Mutations in a minibinder against a HIRAN domain-containing protein

The starting design is a 63-residue helical minibinder, modelled against a HIRAN domain-containing protein from Micrococcaceae. The target sequence may cover just one domain of that protein.

Target sequence: MKSYRAGYVSAESAKEHLVPGPDGRPPLRLVSSNNGLDLALPSGQLVDYKTLALRHFSIFAFRVVGTGYYDDEDKPRRFRNGQRLGILREPGNEYDPNAVALTAGRPAAKIGYVNKQRAKWVAEMLDSGQELSAIVIQTKSSPRALITTPEMLEYLQRD

Starting design: MSLEAFAMGNFAPDEDLEDPADRKIMKDLLRRFKKKLSPEEFKEGLKKAGPIVKELAKEVEEE

Folding the sequences together gives this model.
């Protein structure tokens, strides 16, 4: 298989590519790439996970915030692409009432937080009773995660 | 927003819909949901929507 990396659409044009299908779902799938998991259009072009317009499809992808603070062991926690994470809503957080923590392992241990730009929507969805799923999409020194609904995740992970 | 999120009233906050491009995405979503849902279901899903989403939905209804 050719390990040719497809180009990303520009940040300026990304929203133009996010046209809902008949069921309201974005024209995206999760694919393996040099960065881990990326969001691919039917053309094979990639949409950068940092594209905030993904939120309109209940897709919240971000660099996990504060990971160094929770990595207090002599061996940092390792992640794998596609690994499921736990979600812990912290409405009483003294710094941000929209705080949403991510957890990993058994027993569950906090690994960091959803970033500020996505936290409000994620918090509101959780507070309304909406079920959400989280996965690791990139394992770099600070993991990147994607949060969405279970139905959207199944859709994105389709063949 | 998924159809399931729409049914639960989980909408973008108004500040995330200030850009015309974001409004276009939301309006496109509302067109798809209106087409898939009965008029009663569409109205019920919009009950918790903020003023920007409600205005976009009114525009979709008038098409």

Every structure and binding verdict here is a prediction drawn from a modelled interface, with nothing measured.

The binder's third helix lies along the target. Its I25 and L29 rest against target H56 and F57, while D28, R32, F33 and K36 meet the target loop from P20 to G24. Binder D19 and D22 form salt bridges with target K15, and D22 also hydrogen-bonds to target H56. In the second helix, binder E15 and D16 pair with target K120 and R55, respectively. The loop before it sets A12 and P13 against target W121, and N10 against target M125 and S128. Binder M1, E4 and M8 add contacts near the start of the chain.

Each trial is compared with the reference, the best design so far, and its mutations carry forward only if it becomes the new reference.

If I had to sum up trial 1, M to Y at position 1, its predicted binding would be "much worse". Binder M1 makes a backbone-to-backbone hydrogen bond with target H56. Tyrosine could in principle make the same bond, but the variant cannot be placed reliably on the target, so the cause stays open.

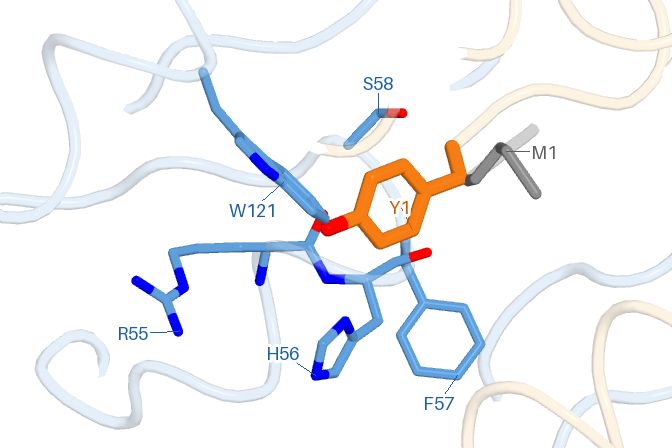
M to Y at position 1, with the variant overlaid on the reference pose, shows the old side chain in gray, the new one in orange and target R55, H56, F57, S58 and W121 in blue. Dashes in these pictures mark polar contacts in a single prediction; the text counts only contacts that most of the models share.

The way I see it, trial 2, F to I at position 11 with R to I at position 32, is a gain for predicted binding. Neither residue at binder position 11 holds a steady contact with the target. In the third helix, R32 hydrogen-bonds to the backbone of target P20 and G21, whereas I32 lies against target P20, D23 and G24. A compact nonpolar side chain may suit this loop rich in proline and glycine, though the trial cannot separate the two mutations. Both enter the new reference.

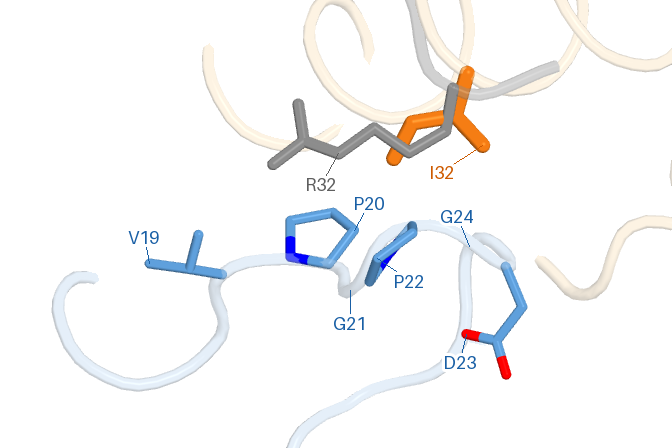
R to I at position 32 is shown beside the target stretch from V19 to G24.

Flag on trial 3, D to L at position 22: a predicted affinity loss. Leucine still touches target K15 and H56 from the third helix, but it gives up the aspartate's salt bridge to the first and hydrogen bond to the second. Nonpolar contact alone seems a poor substitute for these interactions.

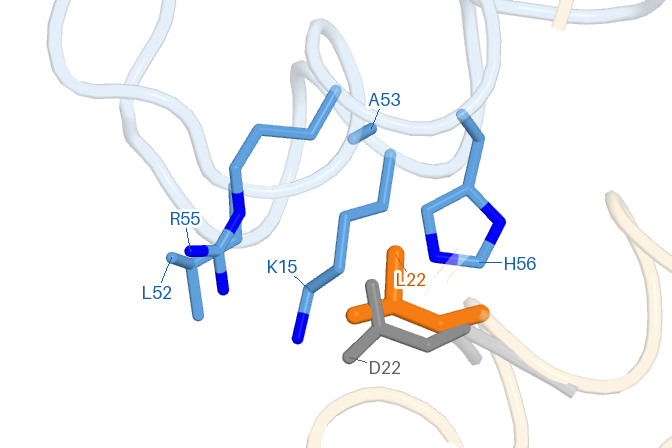
D to L at position 22 is shown with target K15, A53, R55 and H56.

In trial 4, D to M at position 16 raises predicted binding. Binder D16 has a salt bridge with target R55 and hydrogen bonds involving R55 and W121. Methionine gives these up, stays against both residues and adds target H56. The likely reading is that the two rings and the hydrocarbon stem of the arginine favor a nonpolar partner, which also avoids the cost of stripping water from a carboxylate. M16 joins I11 and I32 in the reference.

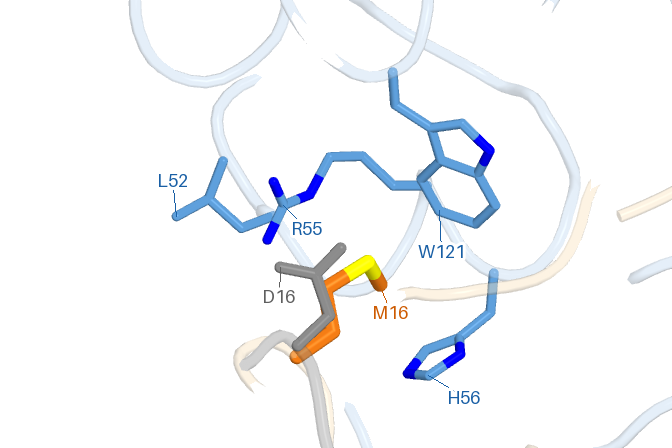
D to M at position 16 is shown among target L52, R55, H56 and W121.

A quick pass on trial 5, A to S at position 12: it seems to hurt predicted binding badly. This binder loop residue trades its contact with target W121 for a hydrogen bond to target H56. The new bond apparently does not repay putting a hydroxyl where a methyl group met the tryptophan.

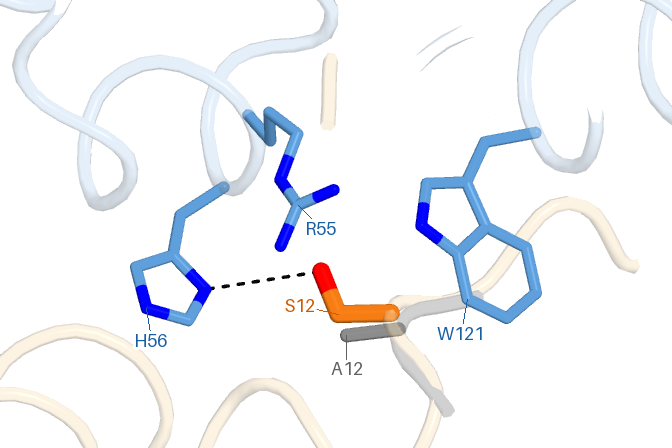
A to S at position 12 is shown with target R55, H56 and W121.

In a word, the prediction for trial 6, I to Y at position 32, is "worse". Tyrosine reaches target P22 and hydrogen-bonds to the backbone of target D23, but it leaves target P20, and binder K36 loses its contact with D23. The larger ring may fit this loop less well than isoleucine does.

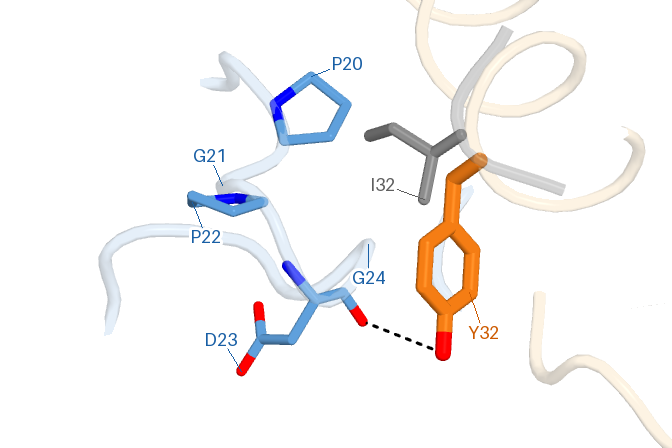
I to Y at position 32 is shown along the target loop from P20 to G24.

As I see it, trial 7, L to K at position 29, is a large loss for predicted binding. Binder L29 sits between target P20 and G24 on one side and target H56 and F57 on the other. The lysine variant yields no dependable bound arrangement, so its contacts are unknown. Burying a charge in this largely nonpolar spot is a plausible cause.

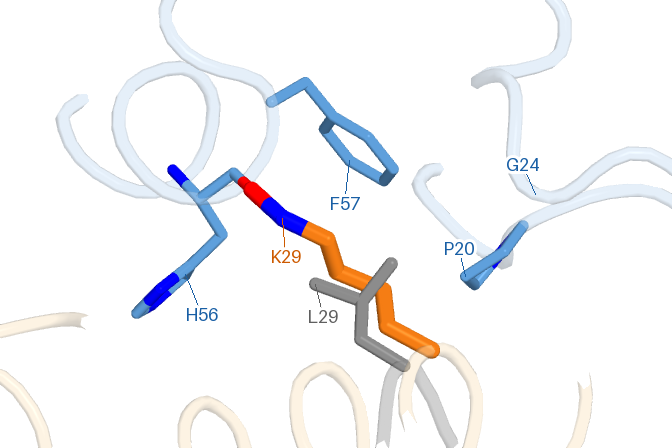
L to K at position 29 is shown with target P20, G24, H56 and F57.

Flag on trial 8, M to Q at position 16: a large predicted affinity loss. Glutamine stays against target R55 and hydrogen-bonds to it, but no longer meets target H56 or W121. The two side chains are similar in length, which points to polarity as the trouble and agrees with the comparison of aspartate and methionine.

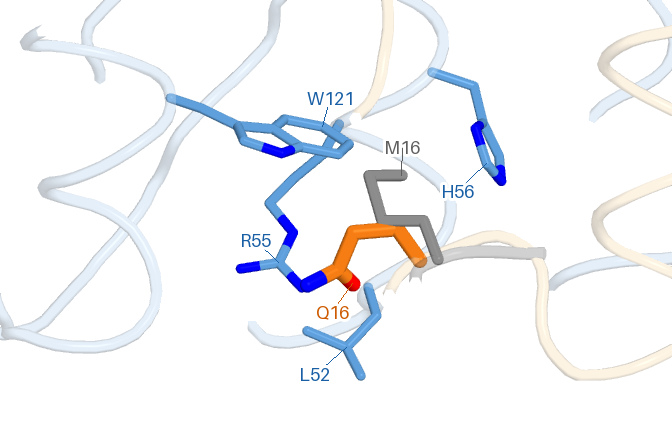
M to Q at position 16 is shown among target L52, R55, H56 and W121.

In trial 9, A to K at position 5 lowers predicted binding. Both side chains only graze the target from the first helix, near target Q130. The clearer changes are nearby: binder M8 leaves target G129, and binder N10 loses both target M125 and its hydrogen bond to S128. The long lysine may act indirectly, by unsettling this edge of the interface.

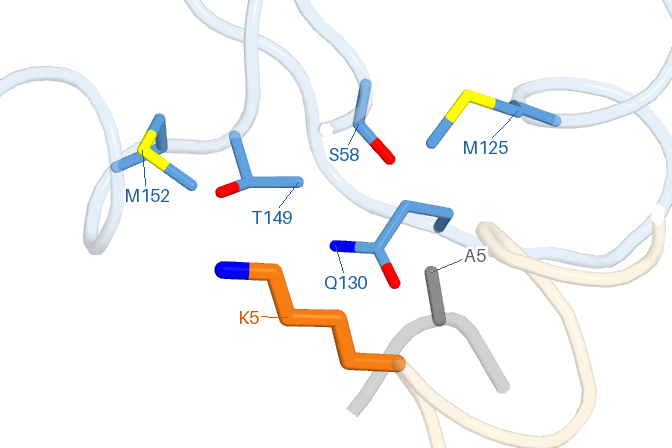
A to K at position 5 is shown with target S58, M125, Q130 and T149.

On a quick pass, trial 10, N to A at position 10 with M to L at position 16, seems to hurt predicted binding. Alanine keeps neither of the asparagine's contacts, with target M125 and S128. Leucine holds target R55 and H56 but exchanges W121 for L52, and binder A12 also comes off target W121. Either mutation, or both, could be responsible.

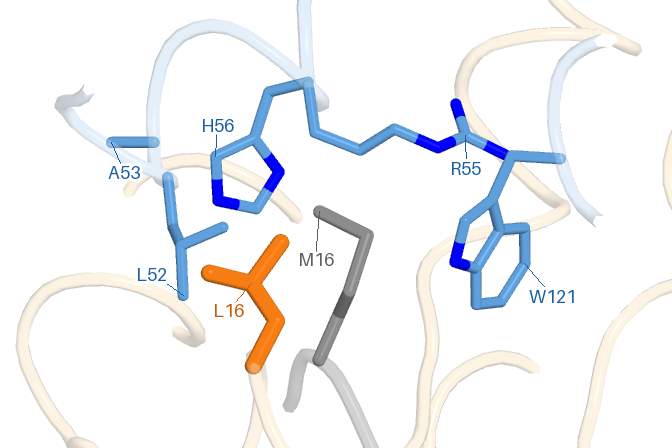
M to L at position 16 is shown with target L52, A53, R55, H56 and W121.

If I had to put trial 11, N to M at position 10, in a word, the prediction would be "worse". Methionine finds no lasting partner, so the contact with target M125 and the hydrogen bond to target S128 vanish again. This time the position changes alone, which supports a role for the asparagine's amide in holding the binder loop to the target.

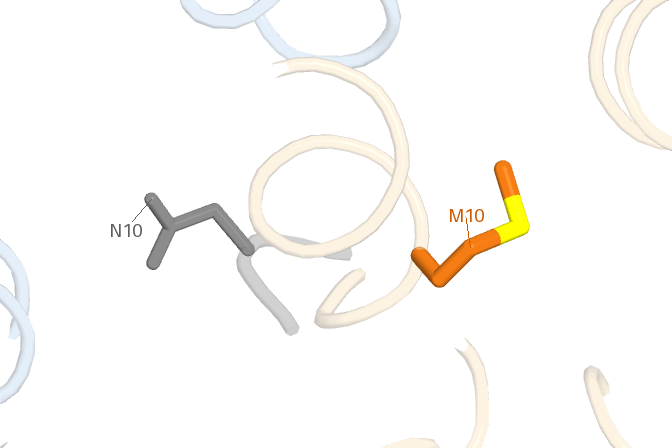
N to M at position 10 is shown with the reference binder overlaid on the new pose and no target residue near enough to draw.

To my eye, trial 12, D to E at position 22, is a large loss for predicted binding. Glutamate retains the charge and the hydrogen bond to target H56, but its salt bridge moves from target K15 to R55. Together with the leucine result, this suggests a need for a short acid that reaches K15 and H56 at once. The contacts do not explain why glutamate costs more than leucine.

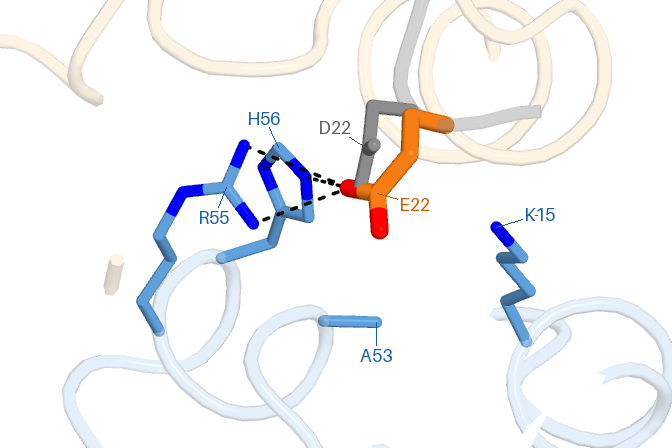
D to E at position 22 is shown with target K15, A53, R55 and H56.

Flag on trial 13, I to F at position 11 with A to R at position 12: a steep drop in predicted affinity. Binder F11 only brushes target E124. Binder R12 lies against target W121 and M125 and hydrogen-bonds to target S58, while binder M8, M16 and I32 each lose a former partner. A long charged residue in place of alanine may disturb the fit, though this pair alone cannot assign the blame.

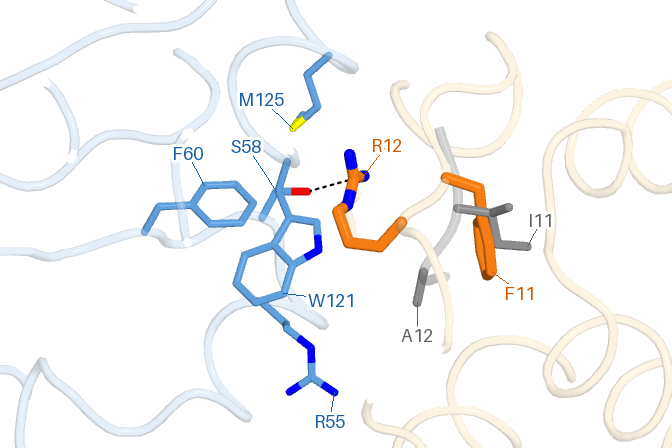
A to R at position 12 and I to F at position 11 are shown with target R55, S58, F60, W121 and M125.

In trial 14, M to Y at position 16 with A to Y at position 21 lowers predicted binding sharply. Binder Y16 keeps target R55 and W121, loses H56 and hydrogen-bonds to the backbone of target Q117. Binder Y21 touches target K15, as the alanine does. The cost could come from the polar hydroxyl at 16, the bulk at 21, or both.

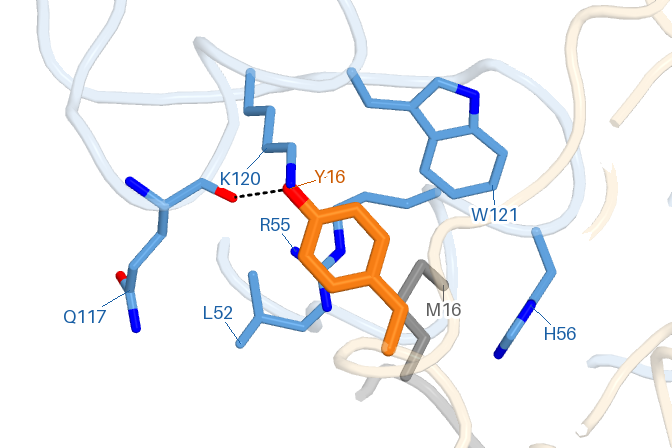
M to Y at position 16 is shown with target R55, H56, Q117, K120 and W121.

A quick pass on trial 15, E to K at position 4 with I to M at position 25: it seems to hurt predicted binding a great deal. Binder position 4 stays at the fringe, even with a positive charge near target E151. Binder M25 keeps target H56 and F57 and adds K15 and L18, but binder D22 and L29 lose their packing against H56 and F57, respectively. Methionine may crowd its helix neighbors, although its effect is not isolated.

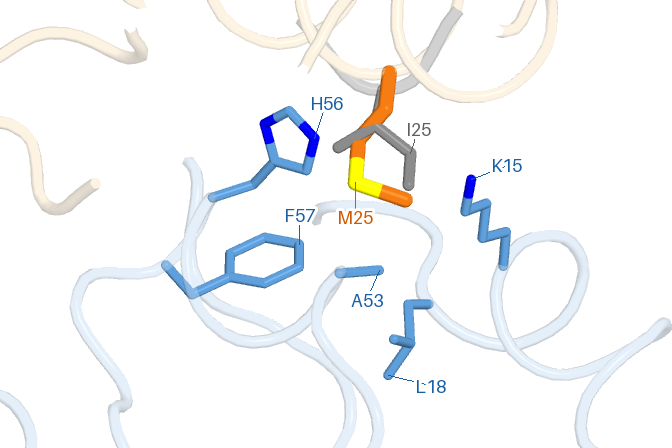
I to M at position 25 is shown with target K15, L18, A53, H56 and F57.

Summed up briefly, trial 16, P to R at position 13, is predicted to be much worse. Arginine replaces the proline's contact on target W121 with a salt bridge to target E124. The binder shifts, taking its A12 off target W121 and its M16 off target H56. Proline probably supplies both a nonpolar surface and a backbone restraint that shapes the loop.

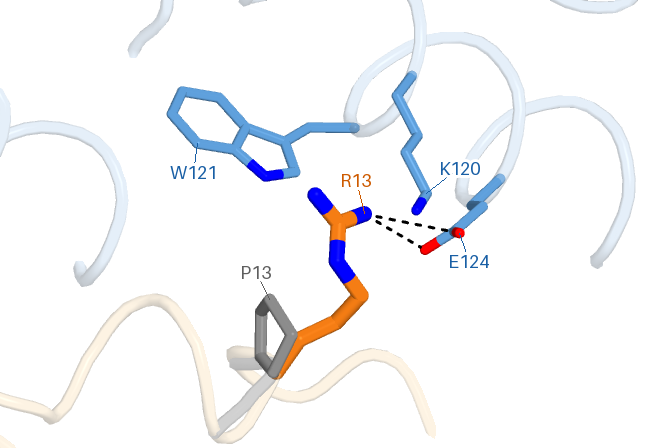
P to R at position 13 is shown with target K120, W121 and E124.

The way I see it, trial 17, M to F at position 16, is close to a non-event for predicted binding. Phenylalanine rests on target R55 and W121 without reaching H56. Nonpolar character therefore seems to matter more here than the exact set of partners. The reference keeps methionine.

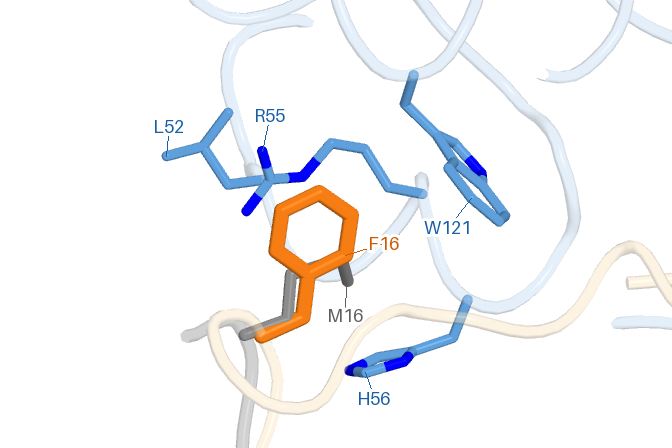
M to F at position 16 is shown among target L52, R55, H56 and W121.

Flag on trial 18, I to F at position 11: a predicted affinity gain. Binder I11 only skims target W121, whereas F11 makes a backbone hydrogen bond with target R55. Binder A12 and M26 now meet target H56, while binder A12 and M16 leave target W121 and binder L29 leaves H56. The benefit may come from how the loop settles, more than from the ring itself. F11 enters the reference. Its result alone implicates R12 in trial 13, and hints that I32 drove the gain in trial 2, although that background differs.

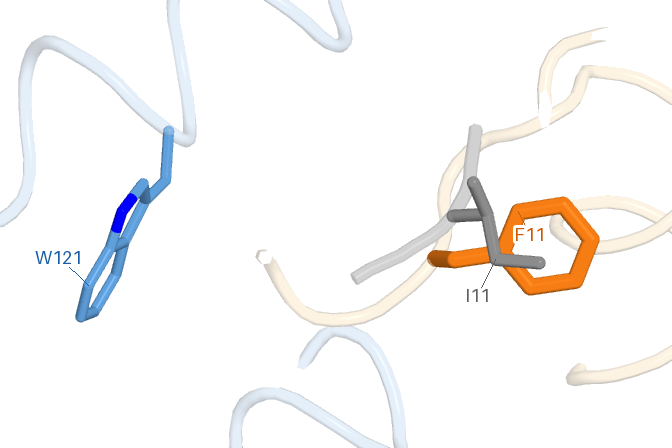
I to F at position 11 is shown beside target W121.

The design from trial 18 is the best overall, and it is predicted to bind far better than the start. With position 11 back to phenylalanine, it carries just two mutations, D to M at position 16 and R to I at position 32.

Final design: MSLEAFAMGNFAPDEMLEDPADRKIMKDLLRIFKKKLSPEEFKEGLKKAGPIVKELAKEVEEE

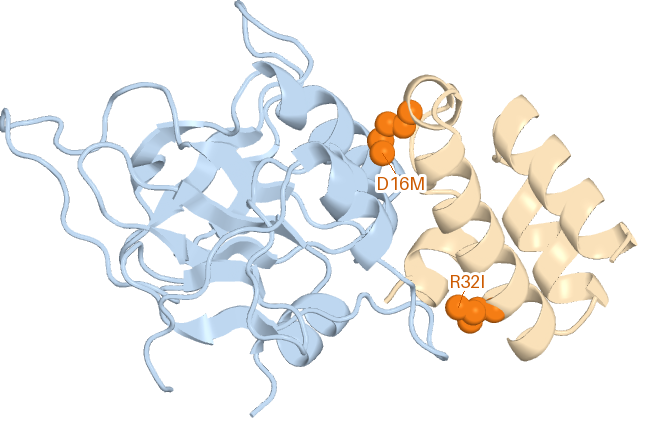
The whole final complex shows the target in pale blue, the binder in pale orange and the side chains that differ from the start as orange spheres.

The predictions favor a binder that covers two target patches with nonpolar side chains. Beside target R55, H56 and W121, binder position 16 does best with methionine or phenylalanine, and less well with aspartate or glutamine. On the target loop from P20 to G24, they favor leucine over lysine at binder position 29 and a compact isoleucine at 32. Between the patches, binder I25 covers target K15, H56 and F57, though it is never varied alone.

They also favor two short polar anchors: binder D22 for target K15 and H56, and binder N10 for target S128. The binder loop fares best with phenylalanine at 11, a small alanine at 12 and proline at 13, and the start of the chain with M1 and A5 left in place. The changes to avoid are lengthening the acid at 22, making either anchor nonpolar, and putting long positive side chains at 5, 12, 13 or 29. In these models, a new hydrogen bond or salt bridge generally fails to repay the nonpolar contact it displaces.